Biochemist: The target is an HTH hxlR-type domain-containing protein from Bacteroidales, possibly a single domain of it: MYVKKNPMDYSDCPVRIAIDVLSSSWNAWLISEISKGVVRPCDLQRSISIAPKRVLTKQLGELEKMGILEKKVYPVLPLKVEYSLTEAGKGLIPIIDQMWQWGDHYKEDYINNTKLI

The starting binder is a nanobody: QVQLVESGGGLVQAGGSLRLSCAASGRTDSLQVMGWFRRAPGKEREFVATILLEEGIIFYTDSVKGRFTISRDHAKNTVSLQMNSLRPEDTAVYYCAADDSENVTKDPSGYDYWGQGTRVTVSA

Modelled complex:
């Protein structure tokens, strides 16, 4: 058996938990859209149209496994799936909002300093 | 890159049975749904049955309920369609279909992966 685990002890630096959750390409965007009522995978794919469908599907599943999202499946055709934030997921919203504000405020300096254009 | 290979088609008399199998290979760990469509001569592809691979939720078209059973082999990415009480109307090419999303639908455009098809002929 090969064990894949986080070697970090979170008791020393629990901020790394938020970093781990938000580090995947689309996780912050997905969490934010779900908080605004965009809860179905098809609507999320439309809202985050630059992201590949397969990647969004994978990241939604990972967020559910981490306990950030809940999934509700309605067995009808066409299939209806809805995601919602858990209490842990709701707790990330103010953090994401502050990250957005910081990024918006410093984006010009960041671009100039890193020559991203 | 997922490849689907159907098997089990053939000629059978009305009232008989056939079992179709679809083996998925390649990067199958992302698949969320597998199922069966069929195309009768001169018609569009018609939804037959589908299964959500993790949840095990199953859908059938009305004309096959009670006669067809879809099942999955957990150890392999293989889906089977047991077809009992076959009728001449069931004559078609049967296609395996799969997708990376849970968007289960009767619309063939909702599925990214397809097999080449296996012919089923039901004689009167």
């Amino acid at each position: 058996m090969y064990v894949k685990k986080n070697p970090m002890d979170y008791s020393d630096c629990p901020v790394r938990i938020a970093i781990d959750v938000l580090s995947s390409s689309w996780n912050a965007w997905l969490i934010s859209e779900i908080s605004k009522g965009v809860v179905r995978p098809c609507d999320l794919q439309r809202s985050i149209s630059i992201a590949p469908k397969r990647v969004l599907t994978k990241q939604l599943g990972e967020l559910e496994k981490m306990g950030i999202l809940e999934k509700k499946v309605y067995p009808v055709l066409p299939l209806k799936v809805e995601y919602s934030l858990t209490e842990a997921g709701k707790g990330l919203i103010p953090i994401i909002d502050q990250m957005w504000q910081w990024g918006d405020h410093y984006k010009e300096d960041y671009i100039n300093n890193t020559k991203l254009i | 890159q997922v490849q689907l290979v159907e098997s089990g088609g053939g000629l059978v008399q009305a009232g008989g049975s056939l079992r179709l199998s679809c083996a998925a290979s390649g990067r199958t760990d992302s698949l969320q749904v597998m199922g069966w469509f069929r195309r009768a001569p001169g018609k569009e592809r018609e939804f037959v049955a589908t299964i959500l691979l993790e949840e095990g939720i199953i859908f059938y078209t009305d004309s096959v309920k009670g006669r067809f059973t879809i099942s999955r082999d957990h150890a392999k990415n293989t889906v089977s369609l047991q077809m009992n009480s076959l009728r001449p109307e069931d004559t078609a090419v049967y296609y395996c279909a799969a997708d990376d999303s849970e968007n289960v639908t009767k619309d063939p455009s909702g599925y990214d992966y397809w097999g080449q098809g296996t012919r089923v002929t039901v004689s009167a």

With each chain numbered sequentially, not by an antibody scheme, where do they meet?

Structural biologist: The target offers a basic helical patch around K53, R54 and T57, a strand bearing K71, and a hydrophobic loop from P75 to L79. The nanobody's D99 and D112 form salt bridges with target K53, its E55 and E102 pair with target K71, and its F59 and V104 lie against the loop. All the structures and outcomes here are computed predictions about the interface, not measurements.

Biochemist: What does E102→D do in the nanobody's CDR3?

Structural biologist: It is expected to hurt. Glutamate forms a salt bridge with target K71, whereas the mutant cannot be placed reliably on the target. Aspartate keeps the charge but is one methylene shorter, so reach may matter. The starting design remains the incumbent, the best so far and the base for each new mutant.

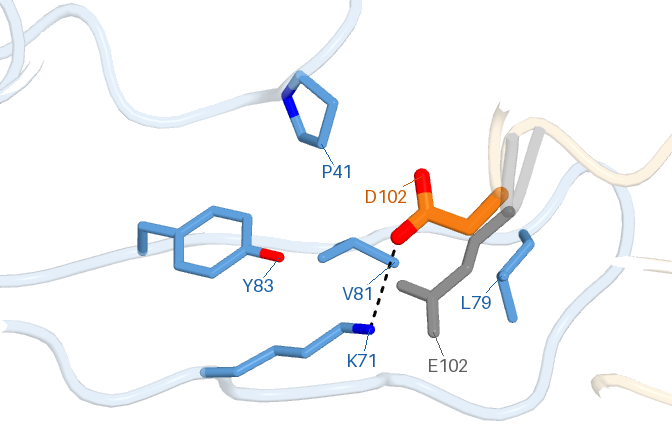
E102→D near target K71, L79 and V81, with the old side chain gray, the new one orange and target residues blue. These views use one predicted model apiece and draw its polar contacts as dashes; the text follows the consensus of the predictions, so the two can differ.

Biochemist: And N103→Y/V104→L, just along the same loop?

Structural biologist: Predicted binding is reduced. N103 has no stable contact, while V104 touches target L77 and L79 and shares a backbone hydrogen bond with the latter. Both substitutions add bulk, but the mutant's placement is too uncertain to show what goes amiss.

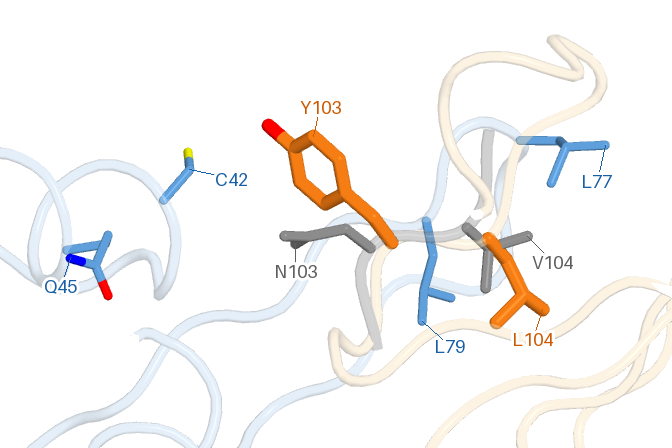
N103→Y/V104→L beside target C42, Q45, L77 and L79.

Biochemist: How does D100→Y/S101→T in CDR3 fare?

Structural biologist: The modelled interface improves, and this becomes the incumbent. D100 touches only target R54, whereas Y100 lies against K53 and R54 and hydrogen-bonds through its backbone to T57. T101 keeps serine's contact with target K53, and binder E102 gains one with target V81. An aromatic ring plausibly suits the long stems of lysine and arginine, though the two substitutions share the credit.

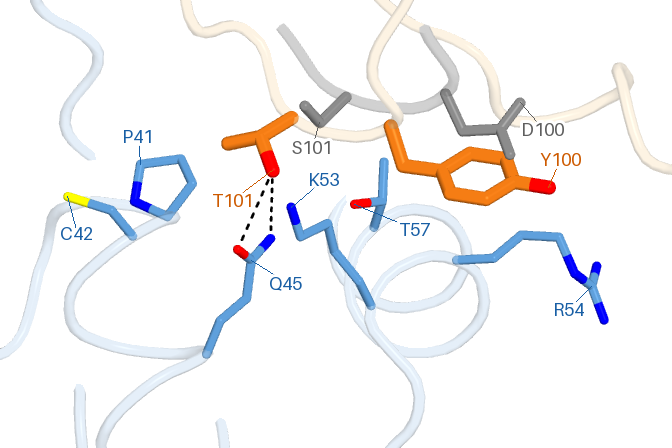
D100→Y/S101→T with target K53, R54 and T57.

Biochemist: What about L52→S/E102→V, spanning CDR2 and CDR3?

Structural biologist: Predicted binding is essentially unchanged, so the incumbent stays. Serine only grazes target L79, where leucine rests, and valine keeps the contact with target V81 but loses the salt bridge to K71. Binder I57 now meets target L79, perhaps compensating, while binder E54 approaches the like-charged target E64.

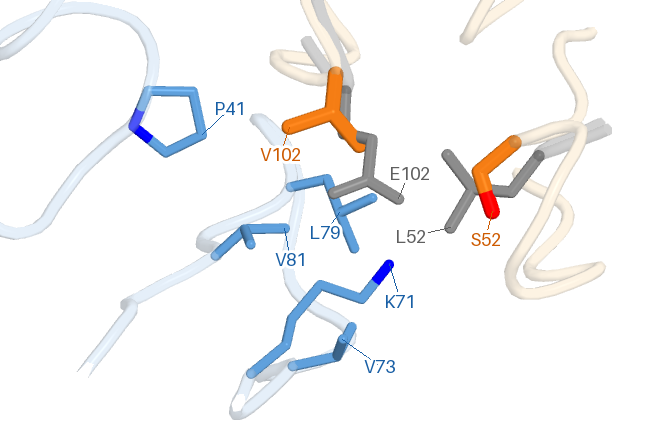
L52→S/E102→V among target K71, V73, L79 and V81.

Biochemist: What follows from R27→A/F59→Y, in CDR1 and CDR2?

Structural biologist: The modelled interface deteriorates. Alanine removes a positive charge near target R54, but also most of the contact with it. F59 spans target P75, V76, L77 and L79, while tyrosine keeps only P75 and L77. Lost packing at either position could outweigh the relief from repulsion.

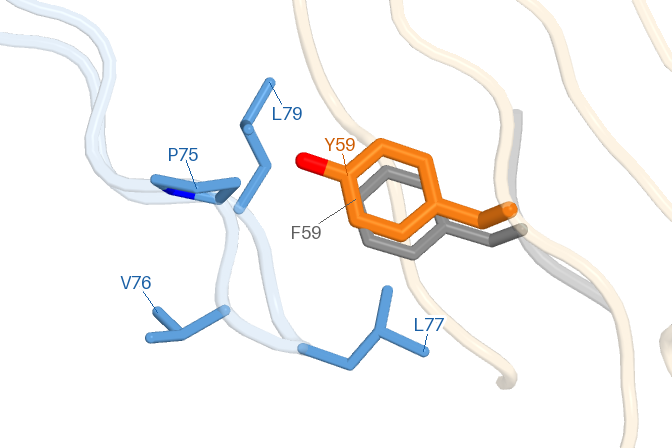
F59→Y against target P75, V76, L77 and L79.

Biochemist: And D29→L in CDR1?

Structural biologist: That substitution is expected to hurt. D29 forms salt bridges with target R54 and K58 in the incumbent, and leucine finds no lasting partner. This basic patch appears to suit a carboxylate better than a hydrocarbon side chain at that position.

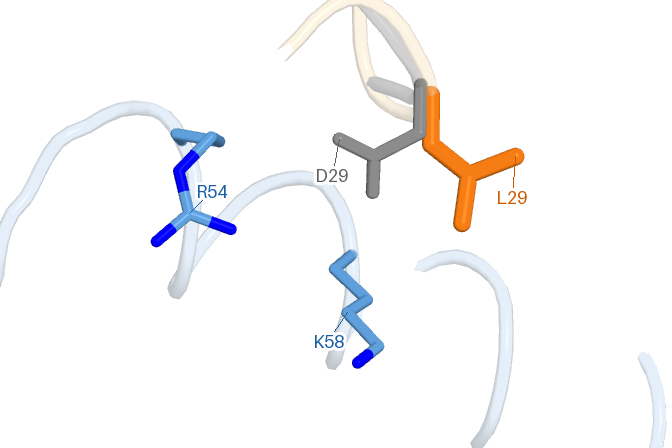
D29→L near target R54 and K58.

Biochemist: What does F59→Y do by itself?

Structural biologist: It reduces predicted binding. Tyrosine hydrogen-bonds to the backbone of target V76, and binder D112 gains packing against target K53, but the ring again loses its packing with target V76 and L79. I infer that the added hydroxyl costs more in hydrophobic fit than a hydrogen bond repays.

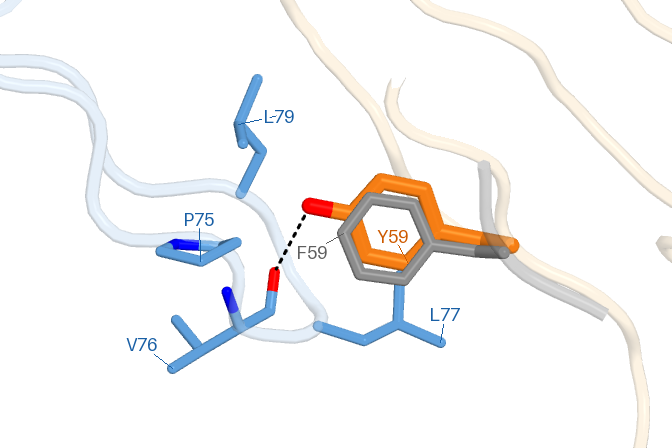
F59→Y alongside target P75, V76, L77 and L79.

Biochemist: How about E102→D/T105→S in CDR3?

Structural biologist: The pair is expected to hurt. In the incumbent, E102 pairs with target K71 and touches V81, while T105 only brushes target L77 and P78. The mutant has no dependable placement, so contacts cannot explain the result, although it echoes E102→D alone.

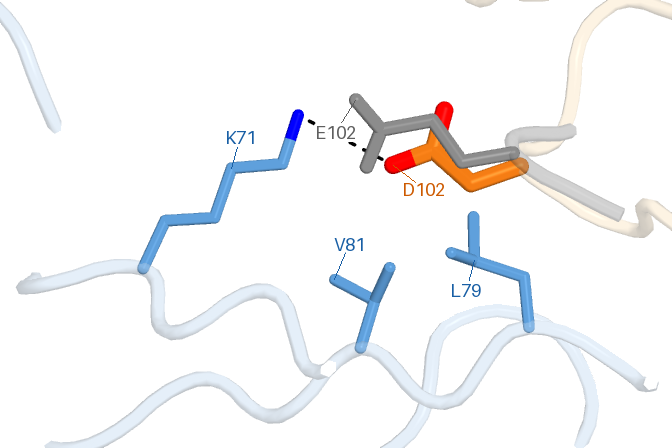
E102→D with target K71, L79 and V81.

Biochemist: What happens with I58→T/K106→E, in CDR2 and CDR3?

Structural biologist: Predicted binding is improved, and both substitutions are carried forward. Position 58 has no persistent target contact before or after, and E106 touches target L77 more lightly than lysine does, so the contacts don't explain the gain. A more negative binder may suit this basic site, but that is conjecture.

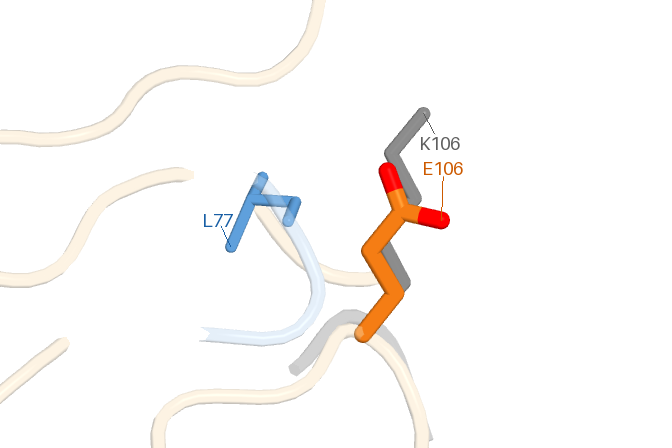
K106→E beside target L77.

Biochemist: And T105→V alone, in CDR3?

Structural biologist: It is expected to help, and the mutant becomes the incumbent. Threonine only skims target P78, whereas valine settles against L79. Replacing a hydroxyl with a methyl keeps the branched shape and probably suits that hydrophobic neighbor.

The surrounding contacts shift too. Binder V104 gives up its packing with target L77 and L79 and its backbone hydrogen bond. Meanwhile, binder Q32 hydrogen-bonds to target K71, binder N103 hydrogen-bonds to the backbone of target C42, and binder I57 meets target P75. The gain may come from this whole rearrangement.

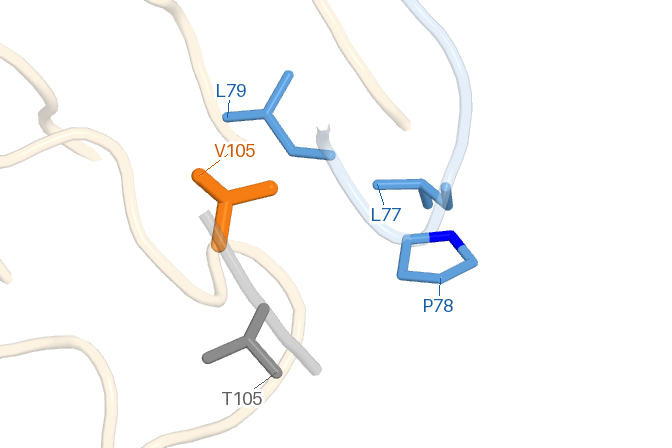
T105→V next to target L77, P78 and L79.

Biochemist: What does F59→Y/T101→Y do, across CDR2 and CDR3?

Structural biologist: The modelled interface deteriorates sharply. Y59 retains only L77 of the target loop. Y101 extends beyond target K53 to P41 and Q45, hydrogen-bonding to Q45, and binder S30 reaches target K58. Those additions do not rescue the mutant. F59→Y is unfavorable alone in an earlier design, but the bulk at 101 may also contribute.

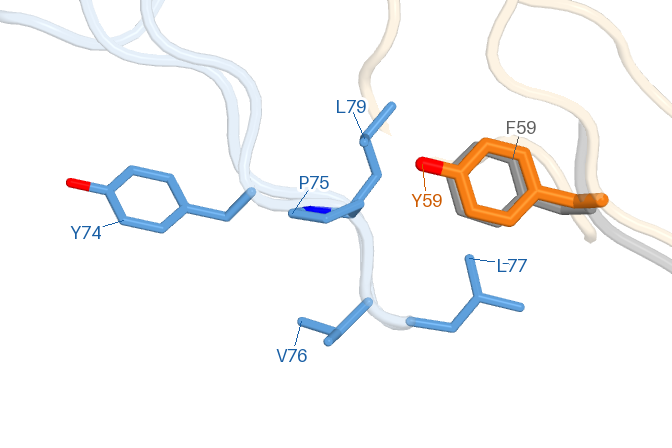
F59→Y with target Y74, P75, V76, L77 and L79.

Biochemist: How does Y100→D/N103→R in CDR3 turn out?

Structural biologist: Predicted binding is greatly reduced. Aspartate keeps the contact with target R54 but loses those with K53 and T57. Arginine gives up asparagine's hydrogen bond to target C42 and brings a positive charge near K53, where repulsion is likely. Binder E106 gains contact with target P78, but binder R27 and Q32 lose their links to target R54 and K71, respectively.

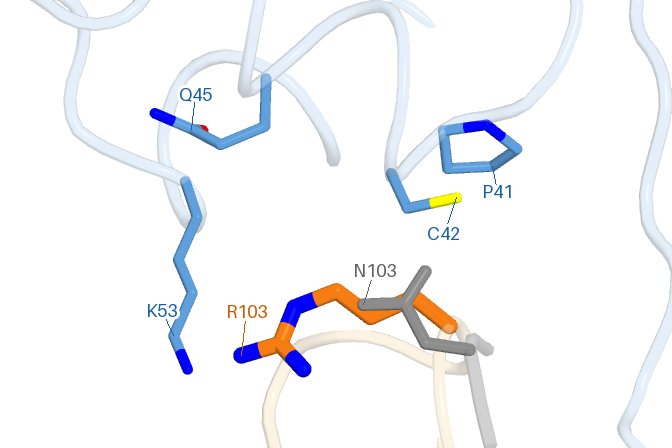
N103→R among target P41, C42, Q45 and K53.

Biochemist: And Y100→E/N103→K at the same positions?

Structural biologist: This is expected to hurt badly. E100 preserves the backbone hydrogen bond to target T57 but lacks the ring's packing against K53 and R54. K103 leaves target C42 and sits near the like-charged K53, and binder Q32 again loses its bond to target K71. Lost packing and repulsion are both plausible causes.

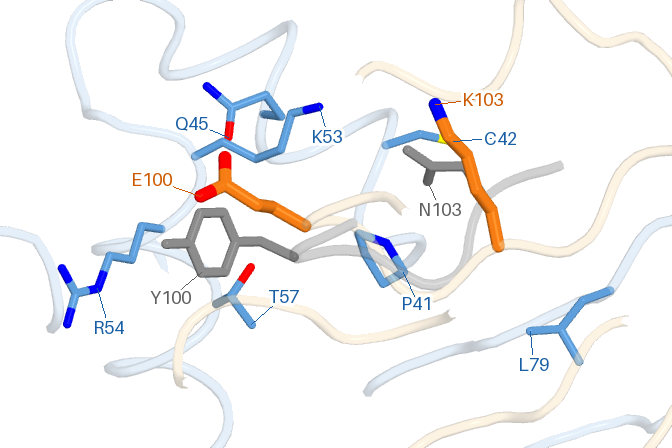
Y100→E/N103→K near target C42, K53, R54 and T57.

Biochemist: What about E102→D/E106→K in CDR3?

Structural biologist: Predicted binding falls steeply. Here D102 keeps the salt bridge with target K71 and even touches V81, so a broken bridge is not the explanation. K106 loses the contact that E106 makes with target L77 in the incumbent, and binder F59 slips off target V76. Both the shorter acid and the restored positive charge could be responsible.

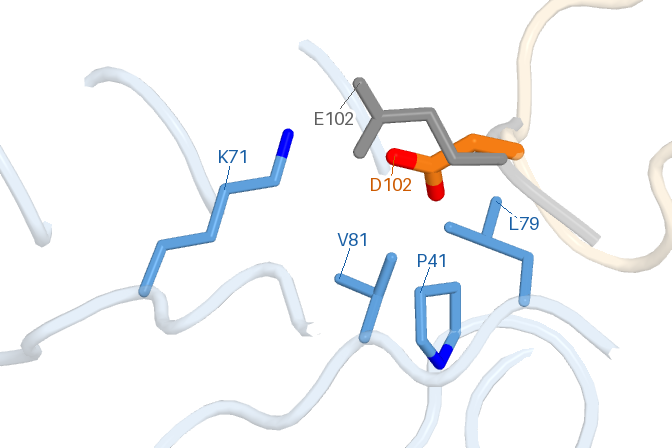
E102→D beside target P41, K71, L79 and V81.

Biochemist: What comes of D29→F/E102→V, in CDR1 and CDR3?

Structural biologist: The modelled interface deteriorates greatly. D29 by now only grazes target K58, and phenylalanine makes no stable contact. V102 trades the salt bridge with target K71 for hydrophobic contact with L79 and V81. Removing two acids near a basic surface may be costly, but E102→V also occurs in an earlier mutant with no net change, so it cannot simply take the blame.

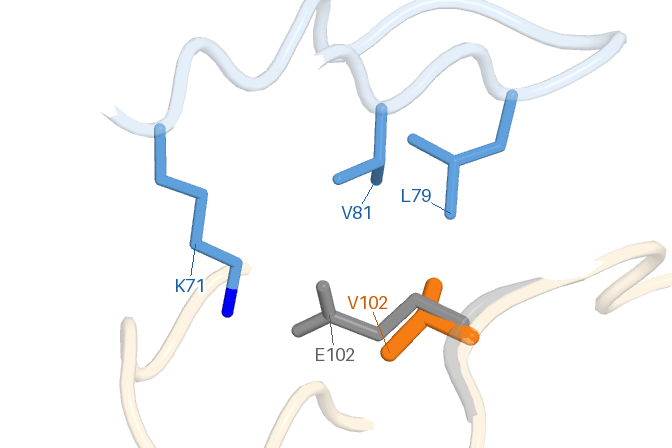
E102→V with target K71, L79 and V81.

Biochemist: And E55→D/N103→Y, in CDR2 and CDR3?

Structural biologist: Together they are expected to hurt a great deal. The shorter D55 loses the salt bridge with target K71 and most of its contact with V73. Y103 lies against target P41, C42 and Q45 without asparagine's hydrogen bond. Binder S30 and E102 gain contacts, but binder Q32 loses its bond to target K71, and binder Y100 its packing with target K53. The new packing seems a poor exchange for those interactions.

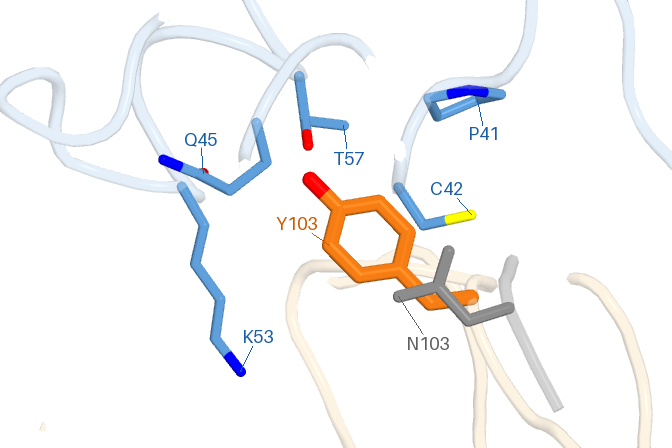
N103→Y among target P41, C42, Q45, K53 and T57.

Biochemist: How does Y100→D/N103→S in CDR3 compare with the incumbent?

Structural biologist: Predicted binding is reduced. D100 holds on to target R54 and T57 but loses K53. Serine only brushes target C42 and L79, without the hydrogen bond, while binder S30 gains contact with target R54. The setback is smaller than with Y100→D/N103→R, which suggests that arginine at 103 carries an extra cost.

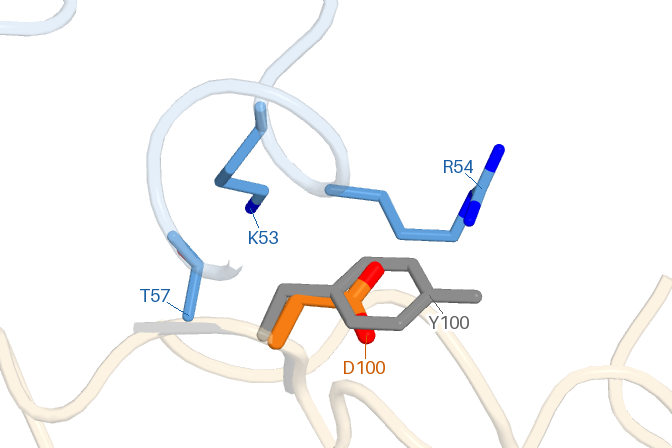
Y100→D near target K53, R54 and T57.

Biochemist: What does T101→W do in CDR3?

Structural biologist: It causes a large drop in predicted binding. Threonine touches only target K53, while tryptophan also reaches P41, Q45, L56, T57 and L60. The contacts alone don't explain the loss, but the large ring may crowd a space better suited to a small residue.

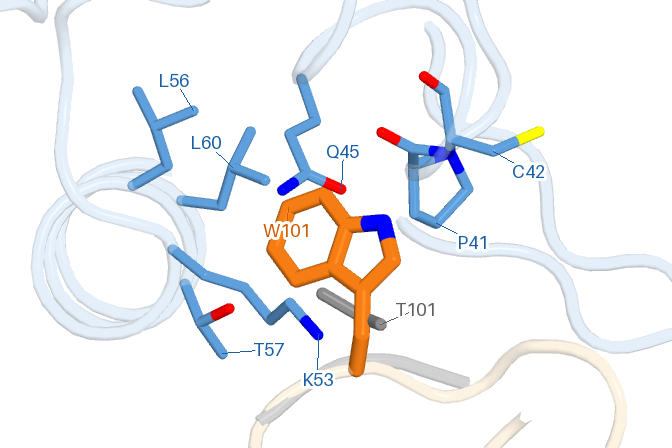
T101→W with target P41, Q45, K53, L56, T57 and L60.

Biochemist: Which design is best overall?

Structural biologist: The incumbent carrying I58→T/D100→Y/S101→T/T105→V/K106→E. Its predicted binding is far better than that of the starting nanobody, and its interface is modelled with confidence.

Its sequence is: QVQLVESGGGLVQAGGSLRLSCAASGRTDSLQVMGWFRRAPGKEREFVATILLEEGITFYTDSVKGRFTISRDHAKNTVSLQMNSLRPEDTAVYYCAADYTENVVEDPSGYDYWGQGTRVTVSA

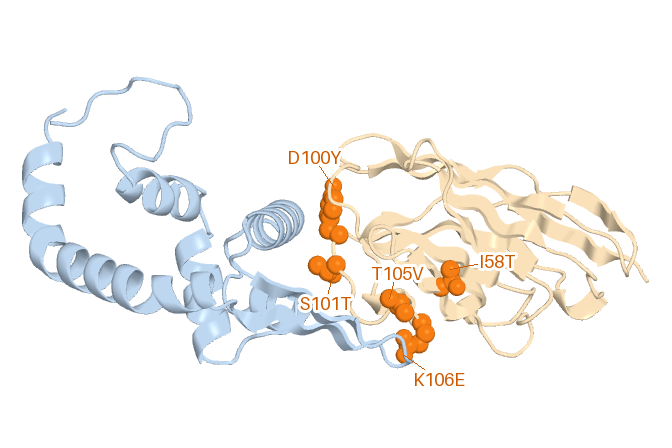
The final complex, with the target pale blue, the binder pale orange and side chains that differ from the start as orange spheres.

Biochemist: So what does this target want from a binder?

Structural biologist: The predictions favor acids facing its lysines: binder D99 and D112 at target K53, and binder E54, E55 and E102 at target K71. They favor nonpolar side chains along the target's hydrophobic loop, notably binder F59 and V105, supported by L52 and I57. Against the target's helices, the preferred binder combination is an aromatic Y100, a small T101 and a neutral N103 that hydrogen-bonds to the backbone of target C42. Binder T58 and E106 are favored as a pair, for unclear reasons.

On the binder, the predictions argue against tyrosine at 59, large rings at 101, shortening E102 to aspartate and making D29 hydrophobic. Positive charge at 103 also looks unfavorable, though that evidence comes only from paired substitutions. In these models, matching the local size and polarity counts for more than touching more of the target.